# Fitting a minibinder to a charged endonuclease surface

The target is an endonuclease from the Parcubacteria group, and the site poses a problem of mixed chemistry. Arginines and lysines surround a glutamate and a few hydrophobic side chains. A binder must cover the nonpolar surface while giving partners to any charges it takes away from water.

Target sequence: MDSIYLLISETGDKTYIGFTNDIRERIKKHKDQHVKSTKYFGKFRCFIIENIDNIREARIREKYWKSCVGRKKLKYLFNHGPIV

Starting binder, 93 residues: DKELTKMANKIDFDMFDRPSEEEAAEDIYYDVLEAISNGDAKAFKKAFKKHKKLAKQFLKGRKKVSKKDKAAIKNNIKIFKSILKELRRRASQ

All structures and outcomes here are computed, and none has been tested experimentally. Each mutant carries substitutions in the binder and is compared with the incumbent, the best design so far.

## 1. Asn9 to Ser, Asp17 to Gln

Carrying Asn9 to Ser and Asp17 to Gln, the binder is predicted to interact far more weakly than the starting design. No reliable complex emerges. Asn9 had hydrogen-bonded to target Asn21, and Asp17 had rested against target Lys36. Serine may fall short, while glutamine removes a negative charge beside a lysine.

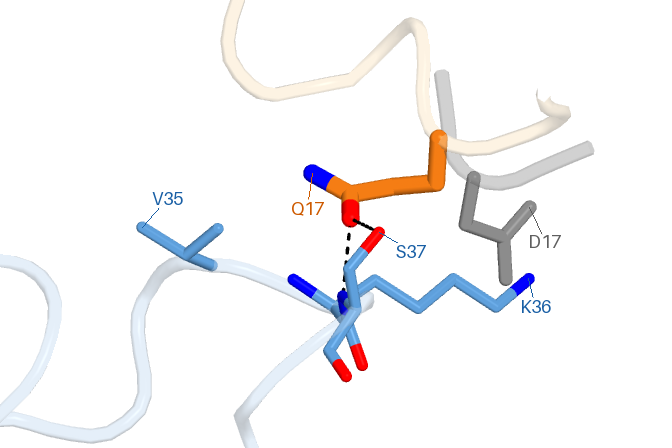
Asp17 to Gln near target Val35, Lys36 and Ser37, with the old side chain gray, the new one orange and target residues blue. Only one of the repeated predictions is pictured each time, with dashes for its possible hydrogen bonds; the text follows the consensus of the predictions, so the two can differ.

## 2. Thr5 to Val, Met7 to Arg

The model suggests that Thr5 to Val with Met7 to Arg leaves affinity higher than before. Position 5 grazes target Asn21 either way, and position 7 makes no lasting contact. Binder Met15 gains a backbone hydrogen bond to target Lys36, so the benefit may be indirect. This mutant becomes the incumbent.

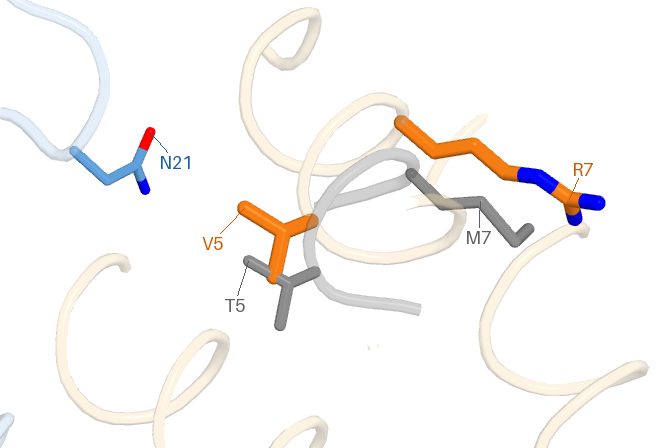
Thr5 to Val and Met7 to Arg, with target Asn21.

## 3. Glu26 to Tyr, Tyr29 to Thr

Glu26 to Tyr and Tyr29 to Thr presumably make the binder far inferior to the incumbent. Its placement becomes uncertain. In the second helix, Glu26 had paired with target Lys66 despite the nearby negative target Glu62, while Tyr29 had covered target Phe19 and hydrogen-bonded to target Asn21. Either substitution could be responsible.

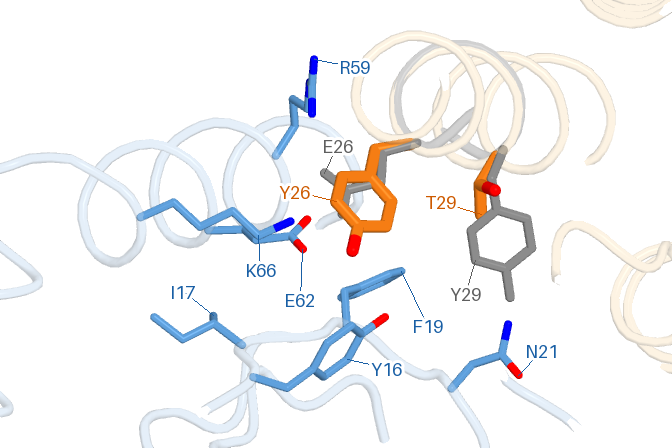
Glu26 to Tyr and Tyr29 to Thr, laid onto the incumbent's pose near target Phe19, Asn21, Glu62 and Lys66.

## 4. Val5 to Leu, Met15 to Gln

Where Val5 to Leu and Met15 to Gln are made, predicted affinity slips. Leu5 still only brushes target Asn21, and Gln15 keeps the backbone bond to target Lys36. Elsewhere, binder Tyr29 loses its hydrogen bond to target Asn21, while binder Asp27 gains a backbone bond to target Arg59. These shifts offer no clear explanation.

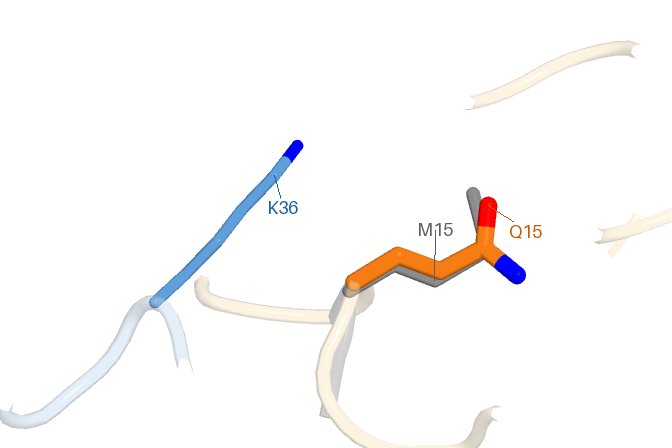
Met15 to Gln beside target Lys36.

## 5. Asn9 to Glu, Glu34 to Tyr

Probably, Asn9 to Glu with Glu34 to Tyr leaves the binder holding the target much less tightly. The model finds no dependable pose. Tyrosine cannot reproduce Glu34's salt bridge to target Arg56, and glutamate puts a charge where a neutral amide had bonded to target Asn21.

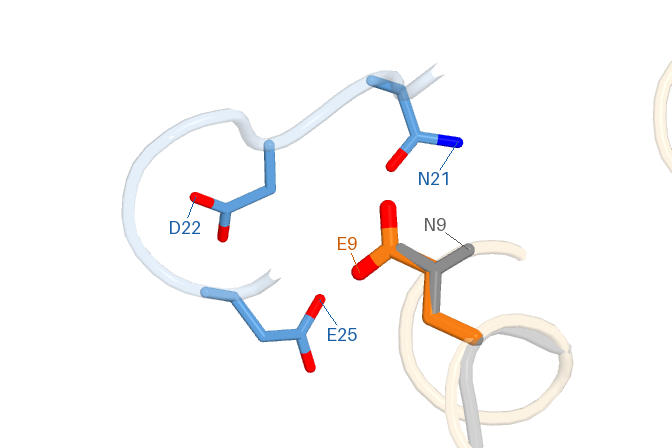
Asn9 to Glu, laid onto the incumbent's pose near target Asn21, Asp22 and Glu25.

## 6. Glu26 to Tyr, Ser37 to Trp

Glu26 to Tyr and Ser37 to Trp make for a much worse predicted binder. Again no convincing complex forms. Binder Ser37 had no regular target contact to lose. Both mutants with Tyr26 fare badly, suggesting that a ring fits poorly by target Glu62 and Lys66, although neither tests it alone.

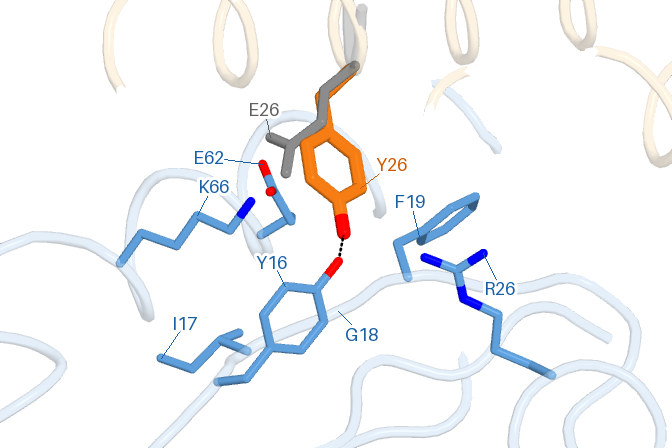
Glu26 to Tyr near target Tyr16, Phe19, Glu62 and Lys66.

## 7. Tyr29 to Asn, Ala71 to Lys

With Tyr29 to Asn and Ala71 to Lys, the modelled interaction is stronger than the incumbent's. Asn29 gives up the bond to target Asn21 and hardly reaches target Phe19, while position 71 stays clear of the target. Binder Met15 loses its backbone bond, but binder Glu34 adds a salt bridge to target Arg59, which may outweigh these losses. Both substitutions are carried forward.

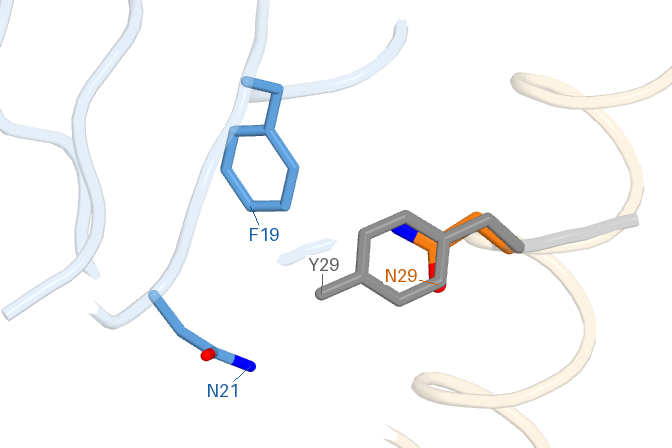
Tyr29 to Asn, with target Phe19 and Asn21.

## 8. Met15 to Ala, Asp17 to Ile

The model suggests that Met15 to Ala with Asp17 to Ile leaves affinity far lower. Both new residues contact target Lys36, but binder Asp14 loses its backbone pairing with that lysine, and binder Tyr30 its bond to the backbone of target Ala58. Gains elsewhere, including a salt bridge from Asp14 to target Lys29, apparently cannot compensate for a disturbed loop.

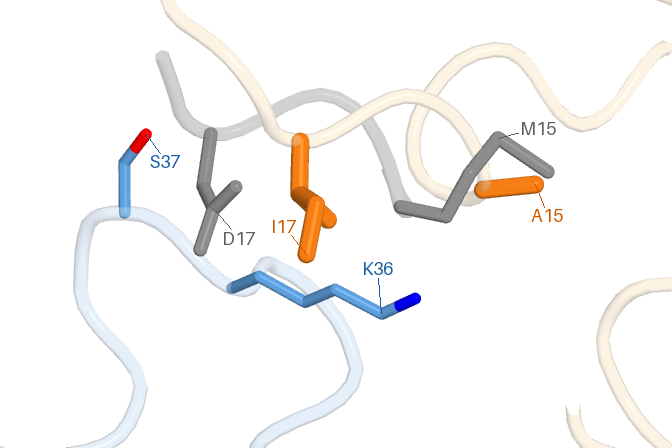
Met15 to Ala and Asp17 to Ile near target Lys36 and Ser37.

## 9. Glu22 to Trp, Tyr30 to Val

Glu22 to Trp and Tyr30 to Val presumably leave the binder greatly inferior to the incumbent. No trustworthy pose remains. Glu22 had hydrogen-bonded to target Ser37. Tyr30 had nestled among target Phe19, Ala58, Arg59 and Glu62, hydrogen-bonding to Glu62 and the Ala58 backbone. Valine has neither that reach nor a hydroxyl.

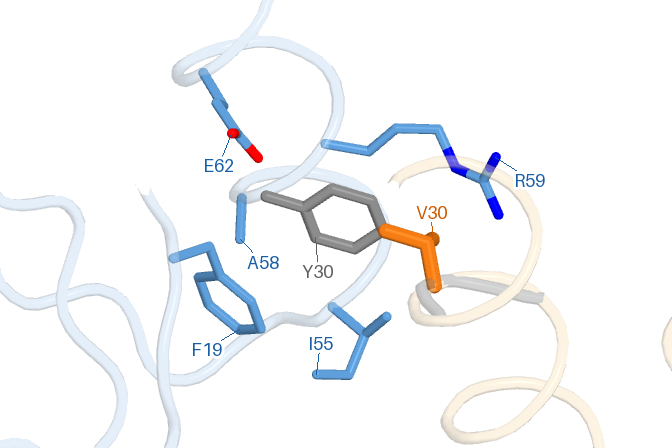
Tyr30 to Val, laid onto the incumbent's pose among target Phe19, Ile55, Ala58, Arg59 and Glu62.

## 10. Asn9 to Gln, Asp69 to Thr

With Asn9 to Gln and Asp69 to Thr, computed affinity declines. Gln9 preserves the hydrogen bond to target Asn21 and adds packing. Thr69 loses the salt bridge to target Lys36, which now has binder Arg62 nearby. Trading attraction for repulsion is the likelier cost.

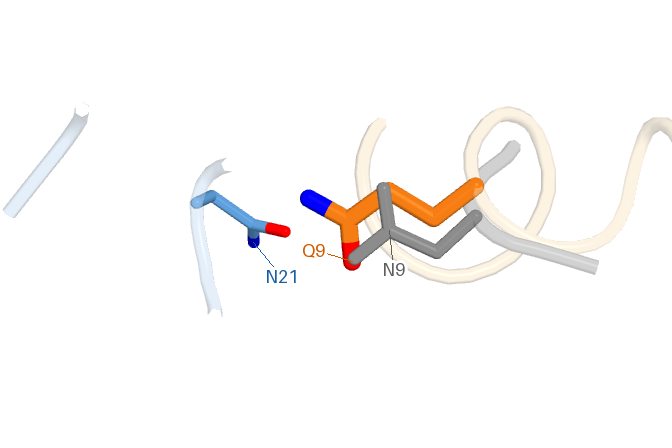
Asn9 to Gln beside target Asn21.

## 11. Asp14 to Leu, Asn29 to Gly

Asp14 to Leu with Asn29 to Gly probably loosens binding greatly. The binder finds no settled position. Asp14 had bridged to target Arg26, leaned on target Val35 and paired backbones with target Lys36. Leucine removes the charge, while glycine at the lightly engaged position 29 may destabilize the helix.

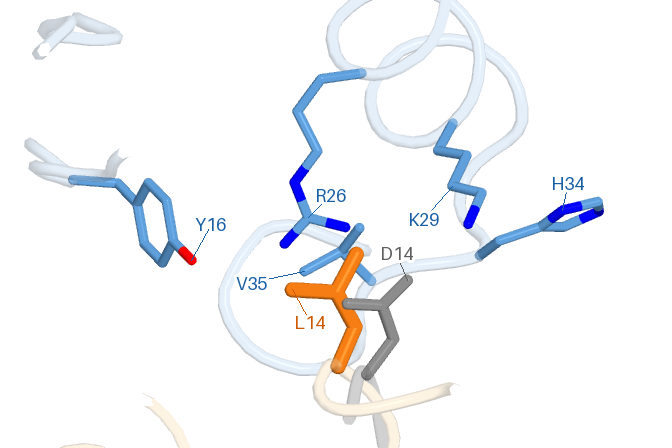
Asp14 to Leu, laid onto the incumbent's pose near target Arg26, Lys29, His34 and Val35.

## 12. Asp31 to Arg, Leu33 to Val

Asp31 to Arg and Leu33 to Val are expected to make a far worse binder. The predicted arrangement is unreliable. Arginine replaces a salt-bridge partner of target Arg59 with a like charge. Valine, shorter than leucine and less suited to helices, may also weaken the packing on target Ile55.

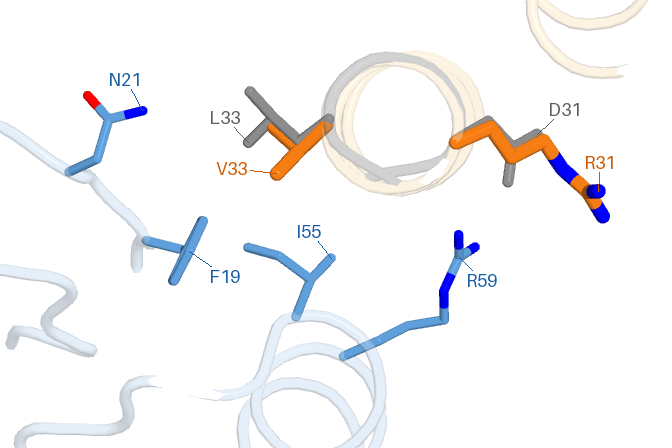
Asp31 to Arg and Leu33 to Val, laid onto the incumbent's pose near target Ile55 and Arg59.

## 13. Asp27 to Asn, Phe58 to Arg

Carrying Asp27 to Asn and Phe58 to Arg, the binder forms a much weaker predicted interaction. Asn27 exchanges a salt bridge to target Arg59 for a backbone hydrogen bond. Position 58 loses its faint contact with target Lys36, and that lysine also loses its links to binder Asp14 and Asp69. A more positive binder plausibly suits this basic surface less well.

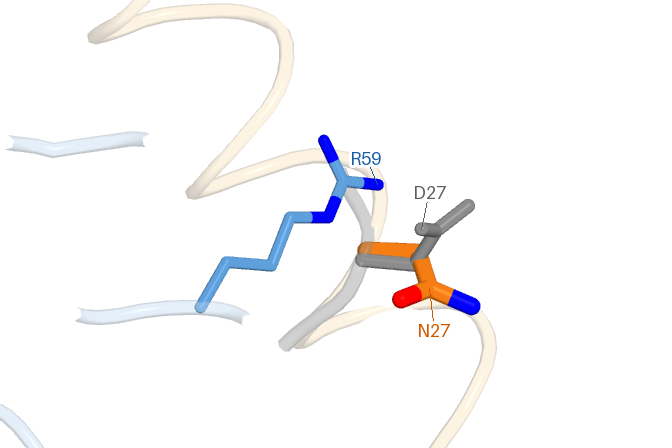
Asp27 to Asn beside target Arg59.

## 14. Asp17 to Ser, Tyr30 to His

According to the model, Asp17 to Ser with Tyr30 to His leaves affinity much lower. Ser17 still meets target Lys36, but without a charge. His30 keeps target Phe19, Arg59 and the Glu62 hydrogen bond, yet loses target Ala58, perhaps through shorter reach. All three mutants replacing Asp17 fare badly, so the ring may not be solely responsible.

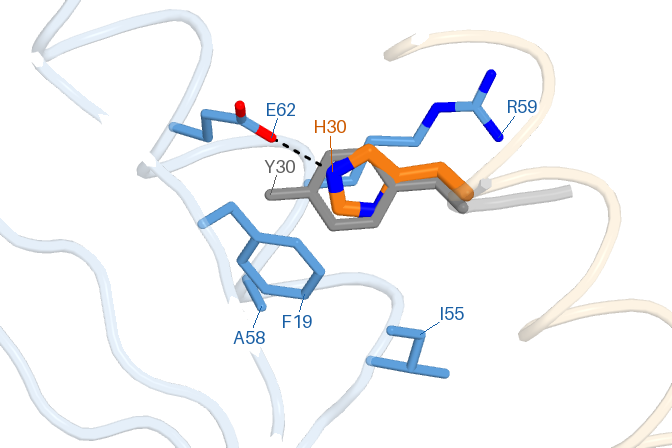
Tyr30 to His among target Phe19, Ile55, Ala58, Arg59 and Glu62.

## 15. Glu26 to Ser, Ser37 to Gln

Glu26 to Ser and Ser37 to Gln presumably make the binder superior to the incumbent. Ser26 surrenders the salt bridge to target Lys66 but ends the like-charge encounter with target Glu62, and Gln37 just reaches target Ile55. Relieving repulsion without tyrosine's bulk may explain the gain, though Gln37 could contribute. This mutant becomes the incumbent.

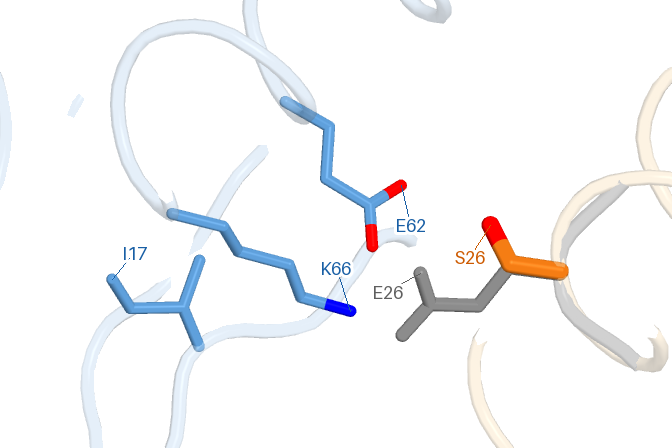
Glu26 to Ser near target Ile17, Glu62 and Lys66.

## 16. Val5 to Ala, Glu22 to Tyr

Where Val5 to Ala and Glu22 to Tyr are made, predicted affinity plunges. No credible pose is found. Val5 had only skimmed target Asn21, whereas Glu22 had hydrogen-bonded to target Ser37. Together with the tryptophan mutant, this suggests that position 22 tolerates large aromatics poorly.

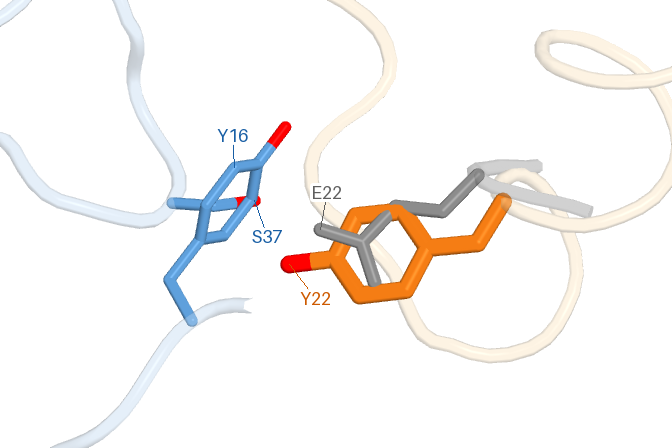
Glu22 to Tyr, laid onto the incumbent's pose near target Tyr16 and Ser37.

## 17. Asp14 to Leu, Phe58 to Trp

Probably, Asp14 to Leu with Phe58 to Trp leaves the binder far less tightly attached. The complex is again unresolved. Phe58 had scarcely met target Lys36, while Asp14 had engaged target Arg26, His34, Val35 and Lys36. Leu14 now fares badly with two different companions, which points toward the missing carboxylate.

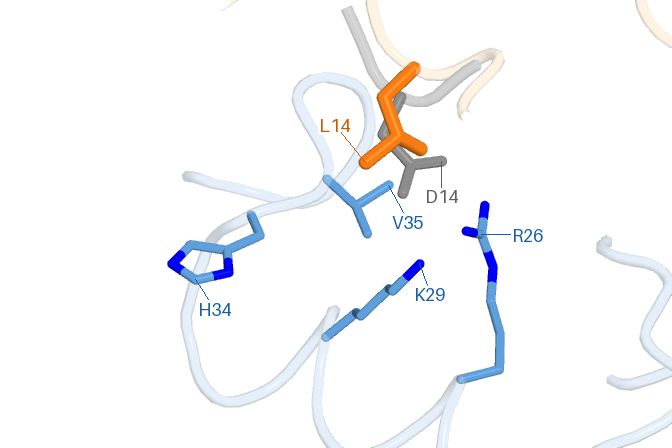
Asp14 to Leu near target Arg26, Lys29, His34 and Val35.

## 18. Asn9 to Leu, Phe16 to Val

Asn9 to Leu and Phe16 to Val make for a worse binder in the model. Leu9 lies against target Asn21 but cannot hydrogen-bond through its side chain. Val16, replacing a glancing contact, gains a backbone bond to target Ser37, but binder Asp12 and Asp14 both leave target His34. Either loss could matter.

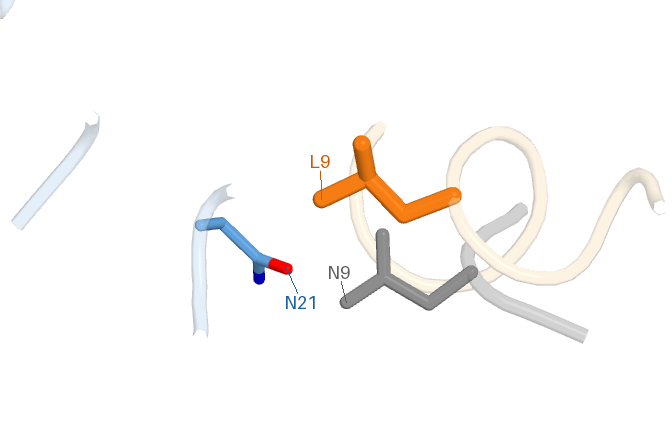
Asn9 to Leu beside target Asn21.

## 19. Gln37 to Tyr, Asp69 to Leu

With Gln37 to Tyr and Asp69 to Leu, the computed interaction is far weaker than the incumbent's. Tyr37 packs more fully on target Ile55, joined by binder Tyr30 and Glu34. However, Leu69 abandons the salt bridge to target Lys36, and the binder's loop leaves target His34. The extra packing seems not to repay those losses.

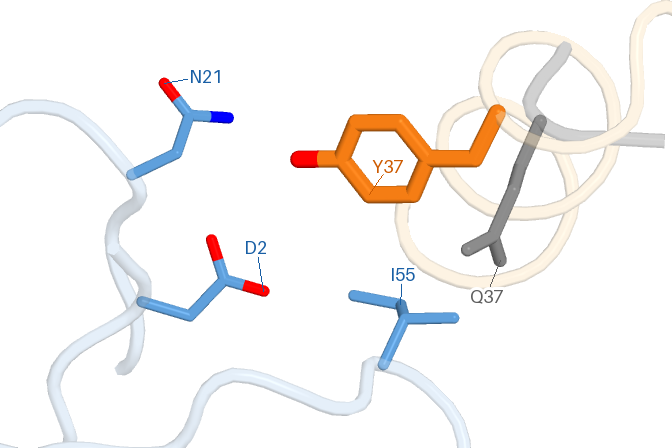
Gln37 to Tyr near target Asp2, Asn21 and Ile55.

## What this target wants

The best design is mutant 15, with a confidently modelled interface and far better predicted binding than the start. It carries Thr5 to Val, Met7 to Arg, Glu26 to Ser, Tyr29 to Asn, Ser37 to Gln and Ala71 to Lys.

Final sequence: DKELVKRANKIDFDMFDRPSEEEAASDINYDVLEAIQNGDAKAFKKAFKKHKKLAKQFLKGRKKVSKKDKKAIKNNIKIFKSILKELRRRASQ

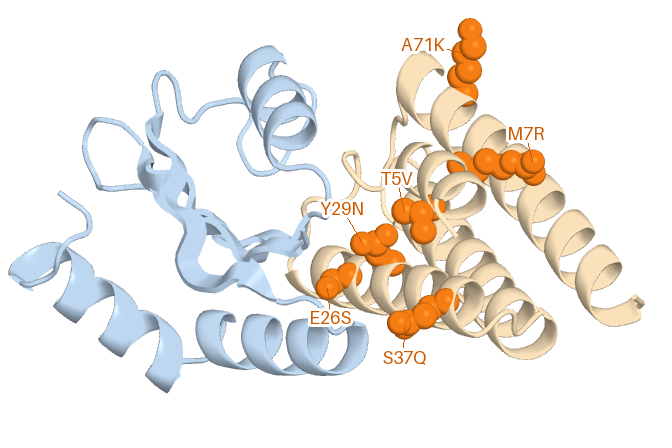
The final complex, with the target pale blue, the binder pale orange and side chains differing from the start as orange spheres.

Because substitutions came in pairs, preferences at single positions are inferences. The predictions favor binder carboxylates facing the target's positive charges: Asp14 at Arg26, Asp17 and Asp69 at Lys36, Asp27 and Asp31 at Arg59, and Glu34 at Arg56 and Arg59.

They also favor binder Tyr30, whose ring and hydroxyl suit the pocket lined by target Phe19, Ala58, Arg59 and Glu62, and binder Leu33 against target Ile55. Hydrogen bonds from binder Asn9, Asp12 and Glu22 to target Asn21, His34 and Ser37, respectively, complete the interface.

Beside target Glu62, the predictions prefer a small neutral residue at binder position 26, and they accept polar amides at 29 and 37. They argue against large aromatics at binder positions 22, 26 and 37, against shortening Tyr30, and against neutralizing or reversing the acids that face target Arg26, Lys36, Arg56 and Arg59.